# Reading an antibody interface with a HicA family toxin

The target is a type II toxin-antitoxin system HicA family toxin from Gammaproteobacteria: MSQHNKYLTKMRSNPHNWRIEQIESIAHQYQVTVRKTSGSHVIFSHPNLIELLSIPAHRPIKPIYVKKFVKLIELLQSIKNEHS

The starting binder is an antibody Fv, numbered sequentially along each chain: VH: EVQLVESGGVVVQPGGSLRLSCAASGFTFSEYYMSWVRQAPGKGLEWVSLIQDVEDNKYYADSVKGRFTISRDNSKNSLYLQMSSLRAEDTALYYCASLYNYLNLTPSEVMDVWGKGTTVTVSS VL: DIQMTQSPSSLSASVGDRVTITCQASQVIVKLLNWYQQKPGKAPKLLIYDATKLHTGVPSRFSGSGSGTDFTFTISSLQPEDIATYYCQQYLASPLTFGPGTKVDIK

Predicted starting complex, target first:
């Protein structure tokens, strides 16, 4: 199990007290495009999906957004696993 | 009352242009992906275009790329489809429809709203 | 592009019969698949989302199953008001694509 899979598992079980930089780091490892807006939001997208996720970067990161991020990564994992 | 109402469908000549409008009411329009879906007479459903809720990312069927432009105005709760270089095969009933965001975590955020459609006829 | 196929293209069944429609995607779509019902002269109506989830207000005789590329839609006991064309649709990737539809009639 890779180090980023361990962090994803922790996010799933406890979506509190995560920082936007941690979410961005995991996103990059799953080839999720990260774009910062002129405002306080960070946009997470993937070129093969129509779904995107906008997360307000202000501390604290609300657990609802951490849960949505986990759902996005789990979708990408499901696509990869079904191809392999 | 949740509602989508399309307008602007008319008879138009090949090569012509037309703008379709869709007025939304009864829900928070800005939170939903919006799409245009068309149905030629006696045929199945064909997706035409989609515009996202948070970022104005726009997606098009290959058959309409370069000819159609989707847009939205969240302050007017309105969706638009600007059509140009129209062809006979664009003849159809055009529906405005909401599409739910897969990342929603509750069923109450699943929205299925369709208008009754507006008819576009492209004939010489 | 992800192409969707449906089988059968049409069917006739009696009231009370179990009806099964299949849908296949040309690529893995996980569970990002909708089932729509379209009655003659009406706009489509969402019955099943995420391949298996019943939309609010839809009768429990409708169900969906499957994941990956192979999906099934079932009407457990066909009713007269179920005369319609049924479409699957993938919404994983652009372009979004519908299946060709399955026309369901009563004998």

The target site runs from strand residues R35 and I43, through the loop at N48–L52, to a helical surface spanning I64–H83. The heavy chain reaches the strands, the loop and the region around target K71. The light chain meets the loop and the helical stretch from target L75 onward.

All structures and binding outcomes here are computed, not measured. Each variant is compared with the working design, the best so far.

## Heavy-chain Y102→F/L105→M and light-chain L92→G/S94→T

What happens when both CDR3 loops change?

Result: Binding is predicted to weaken greatly. F102 loses the backbone hydrogen bonds to target E51 and K71, and M105 no longer reaches target I64. G92 gives up packing on target L49, L75 and I79 and a backbone bond to I50. T94 gains packing on target I50, but the combined losses probably outweigh it.

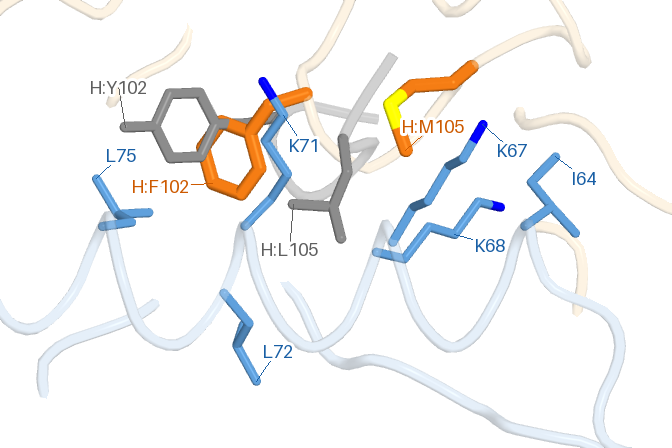
Heavy-chain Y102→F/L105→M near target K67, K71 and L75, with the old binder overlaid on the new pose (old side chains gray, new orange, target blue). Only one of the repeated predictions is pictured each time, with dashes for its possible hydrogen bonds; the text goes by what most predictions agree on, which may be fewer bonds.

## Heavy-chain K58→T

Does removing this CDR-H2 charge matter?

Result: The mutation is predicted to be tolerated, with no gain. Neither side chain makes steady contact with the target.

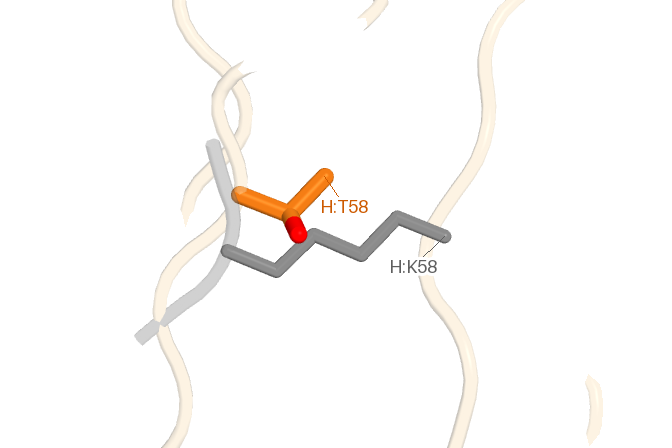
Heavy-chain K58→T, with no target residue close enough to draw.

## Heavy-chain Y33→Q/Y102→R and light-chain Y91→W/L92→Y

How does this exchange of aromatic side chains fare?

Result: By the model, the variant is less likely to bind. R102 forms a salt bridge with target E51 but loses target K71 and L75. Of the leucine's partners, Y92 keeps only target I79, while Q33 and W91 merely graze the target loop. The new charge pair apparently cannot offset the lost packing.

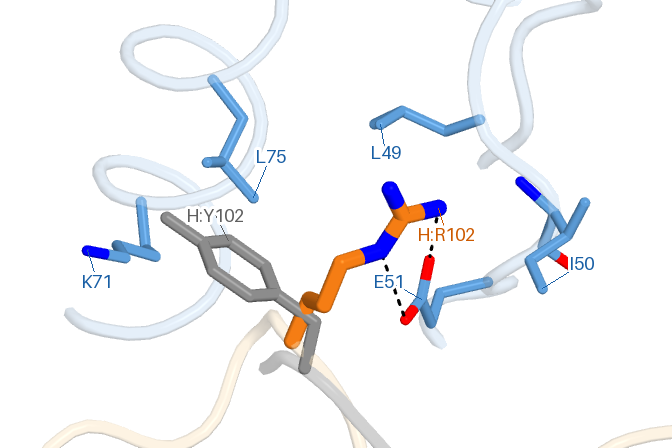
Heavy-chain Y102→R near target E51, K71 and L75.

## Heavy-chain Y33→I

What does a branched side chain do in CDR-H1?

Result: Predicted binding is about unchanged. Tyrosine packs on target E51 and hydrogen-bonds to the target L52 backbone, whereas isoleucine only brushes E51. A new backbone bond from heavy-chain L103 to target E51 may compensate.

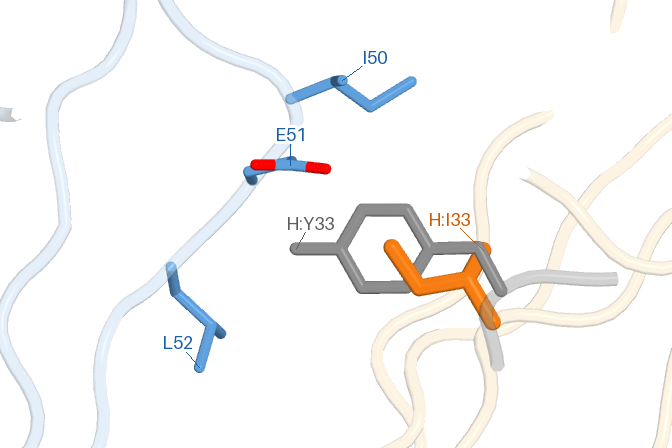
Heavy-chain Y33→I near target I50, E51 and L52.

## Heavy-chain Y33→M

And a flexible, unbranched side chain?

Result: This is predicted to strengthen binding, and the variant becomes the working design. M33 makes no steady target contact, but heavy-chain V54 now packs on target S54, and heavy-chain N101 and L103 engage target E51. The benefit may be indirect, with neighboring loops settling differently.

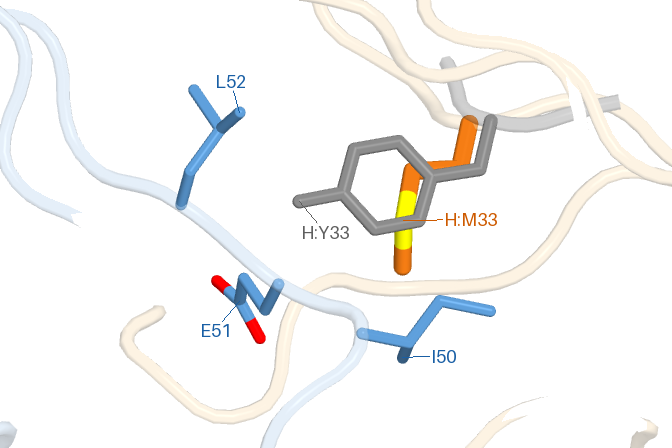
Heavy-chain Y33→M near target I50, E51 and L52.

## Heavy-chain N104→S

What follows from shortening this CDR-H3 residue?

Result: The model sees little difference. The hydrogen bond to target K71 comes from the binder's backbone, and serine preserves it. A new salt bridge between heavy-chain E109 and target K68 brings no evident gain.

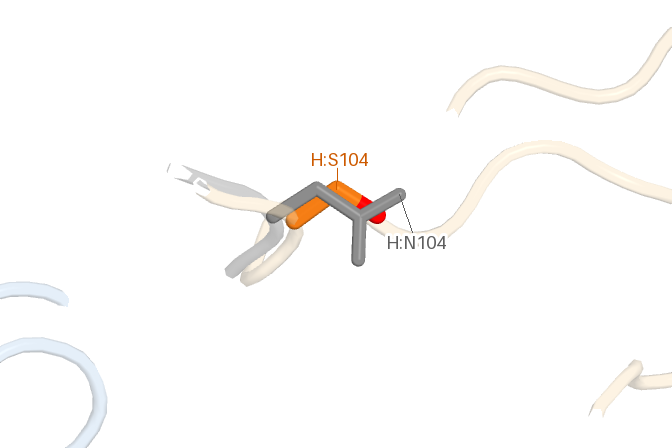
Heavy-chain N104→S, with no target residue close enough to draw.

## Heavy-chain N101→S

How does the same swap fare earlier in the loop?

Result: It is predicted to be advantageous and is carried forward. Asparagine only packs against target E51, whereas serine hydrogen-bonds to it. Heavy-chain Y102 also gains packing there, although L103 loses its backbone bond. A short hydroxyl side chain seems well placed for this glutamate.

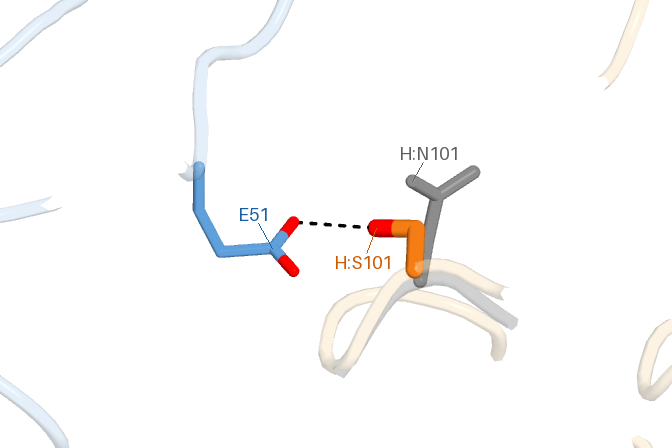
Heavy-chain N101→S beside target E51.

## Heavy-chain L103→G

What if this CDR-H3 side chain is removed?

Result: The variant is far less likely to bind, by the model. Packing on target K71 and L72 disappears, along with hydrogen bonds from heavy-chain S101 to target E51 and from Y102 and N104 to target K71. Leucine probably anchors the loop, while glycine leaves a gap and adds flexibility.

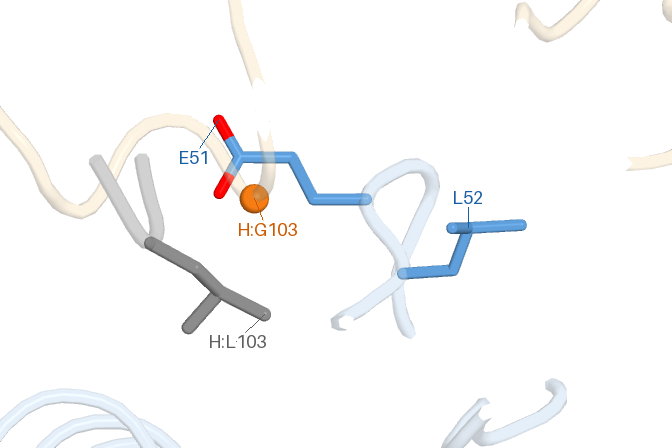
Heavy-chain L103→G near target E51 and L52, with the old binder overlaid on the new pose.

## Light-chain V30→F

How does a larger hydrophobic residue fare against the helix?

Result: It is predicted to be severely damaging. F30 keeps valine's contacts with target L75, S78 and I79 and adds E82. However, heavy-chain L103 loses target K71, light-chain L92 loses target L49, and light-chain V28 loses target H83. The ring may shift the binder, at a cost that new contacts elsewhere do not repay.

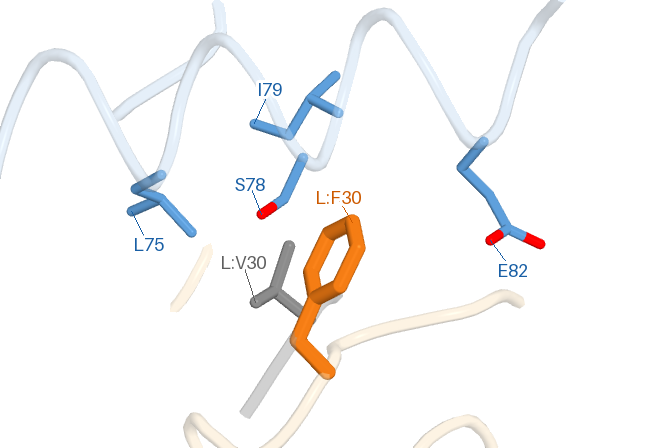
Light-chain V30→F against target L75, S78, I79 and E82.

## Light-chain V28→P

What does proline do in CDR-L1?

Result: Predicted binding stays level. Proline packs on target E82 and H83 as valine does, and added contacts from light-chain V30 to target E82 make no clear difference.

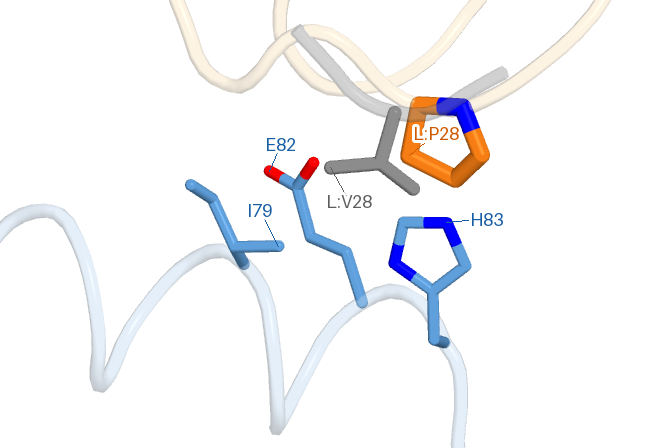
Light-chain V28→P near target I79, E82 and H83.

## Heavy-chain E55→D

Does the length of this acidic side chain matter?

Result: The change is predicted to be neutral. Glutamate's packing on target I43 gives way to an aspartate salt bridge with target R35, apparently an even trade.

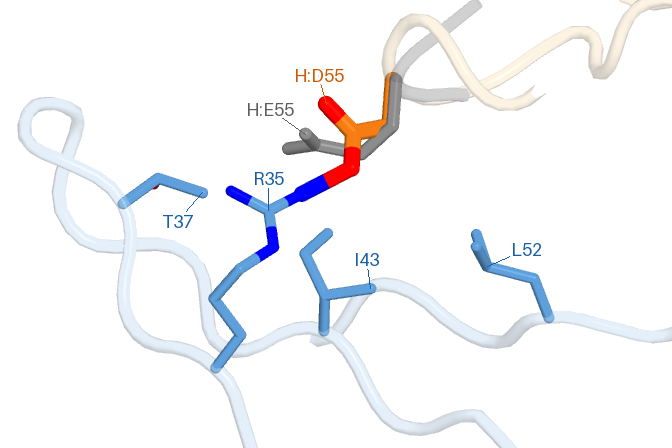
Heavy-chain E55→D near target R35 and I43.

## Heavy-chain E55→R and light-chain L32→K/L92→D/S94→T

What follows from these new charges and a threonine?

Result: Predicted binding weakens sharply, and the model finds no reliable binding arrangement. Charges replace two leucines that pack on target L75, and arginine replaces an acid near target R35. Either could be unfavorable, but no single mutation can be blamed.

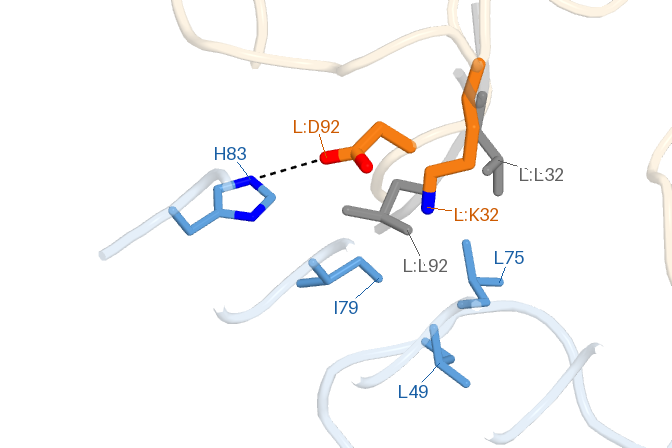
Light-chain L32→K/L92→D with target L49, L75, I79 and H83.

## Heavy-chain N57→I

What does a hydrophobic residue do here in CDR-H2?

Result: It is predicted to be tolerated, without benefit. Asparagine skims target R35 and L52, and isoleucine skims only L52, so little is at stake.

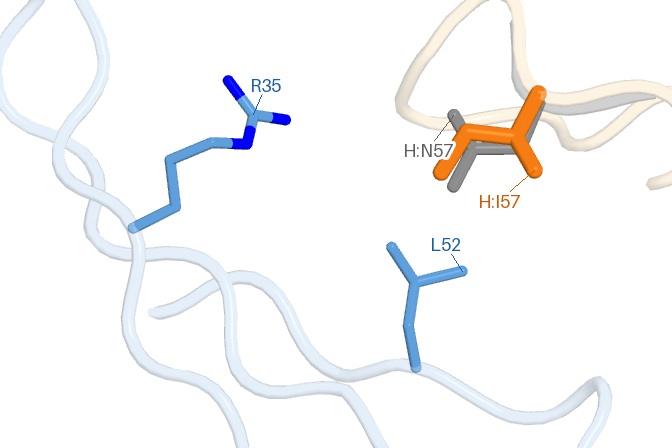
Heavy-chain N57→I near target R35 and L52.

## Light-chain V28→T

How does a hydroxyl group fare near the helix end?

Result: The prediction hardly moves. Threonine hydrogen-bonds to target E82 and trades packing on target H83 for I79. This position seems to accept various small residues.

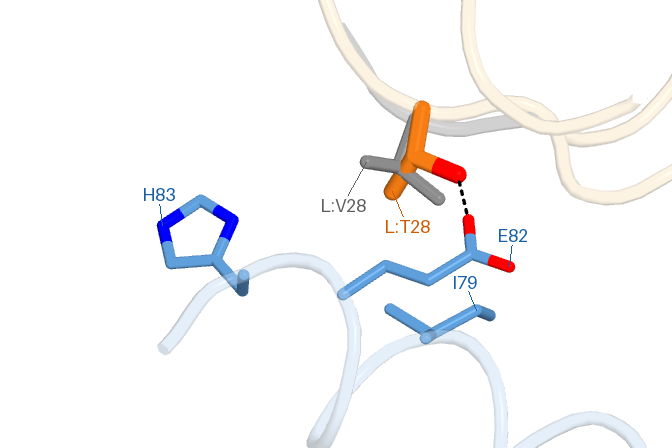
Light-chain V28→T near target I79, E82 and H83.

## Heavy-chain L50→H

What does a polar ring do beside the target loop?

Result: Binding is predicted to weaken. Histidine packs on target I50, which leucine only grazes. Yet heavy-chain Q52 moves its hydrogen bond from the backbone of target I50 to that of L52, and heavy-chain L103 loses target K71. The ring may suit its hydrophobic neighbor poorly and disturb the fit.

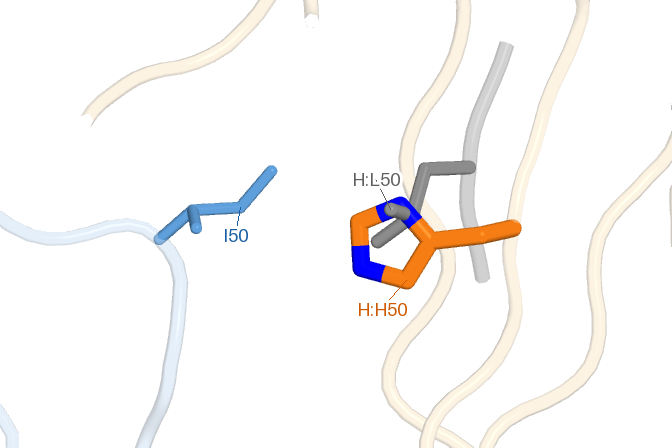
Heavy-chain L50→H beside target I50.

## Heavy-chain M33→Y/Q52→L/N57→E and light-chain Y91→R

How do these changes around the target loop combine?

Result: By the model, this variant is more likely to bind, and it becomes the working design. The restored Y33 packs on and hydrogen-bonds to target E51, and R91 replaces a glancing contact with a salt bridge to the same glutamate. Heavy-chain L52 gives up glutamine's hydrogen bond to target I50 but packs on target L52, as E57 now does. Better pairing with target E51 is a plausible explanation, though no mutation is tested alone.

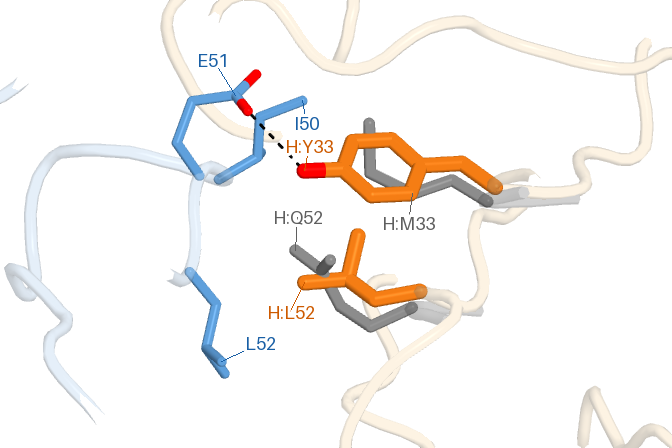
Heavy-chain M33→Y/Q52→L near target I50, E51 and L52.

## The resulting design

The best design overall carries heavy-chain Q52→L/N57→E/N101→S and light-chain Y91→R, with heavy-chain position 33 back to tyrosine. It is predicted to bind far more strongly than the start, with a confidently modelled interface.

Its sequence is: VH: EVQLVESGGVVVQPGGSLRLSCAASGFTFSEYYMSWVRQAPGKGLEWVSLILDVEDEKYYADSVKGRFTISRDNSKNSLYLQMSSLRAEDTALYYCASLYSYLNLTPSEVMDVWGKGTTVTVSS VL: DIQMTQSPSSLSASVGDRVTITCQASQVIVKLLNWYQQKPGKAPKLLIYDATKLHTGVPSRFSGSGSGTDFTFTISSLQPEDIATYYCQQRLASPLTFGPGTKVDIK

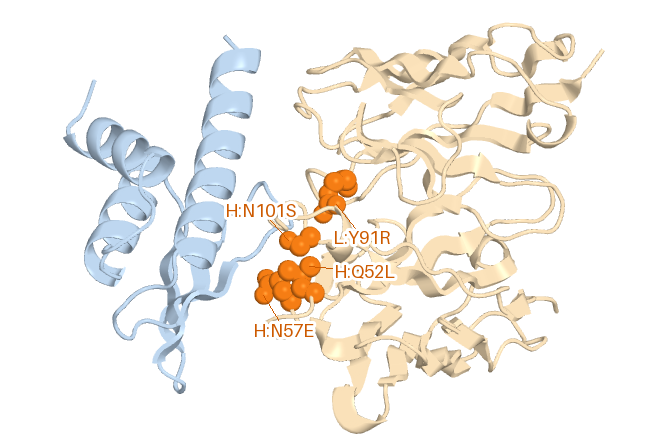
The final complex, with the target pale blue, the binder pale orange and side chains that differ from the start as orange spheres.

## What this target wants from a binder

The predictions favor polar partners around target E51: a small hydroxyl at heavy-chain 101 and, as part of a combination, heavy-chain Y33 and light-chain R91. The flanking target I50 and L52 suit nonpolar packing, supplied by heavy-chain L50, L52, V54 and Y59.

On the helical surface, they favor leucine at heavy-chain 103 against target K71 and L72, with the backbones of Y102 and N104 bonded to K71. Around target L75 and I79, they favor compact V30 in the light chain. Its L32 and L92 also look worth keeping, although they are changed only in combinations.

Heavy-chain 57, 58 and 104 and light-chain 28 appear permissive, and either acid serves at heavy-chain 55. The predictions argue against glycine at heavy-chain 103, rings at light-chain 30 or heavy-chain 50 and, less certainly, charges on the hydrophobic helix face. An added contact is of little predicted value if it displaces the packing already there.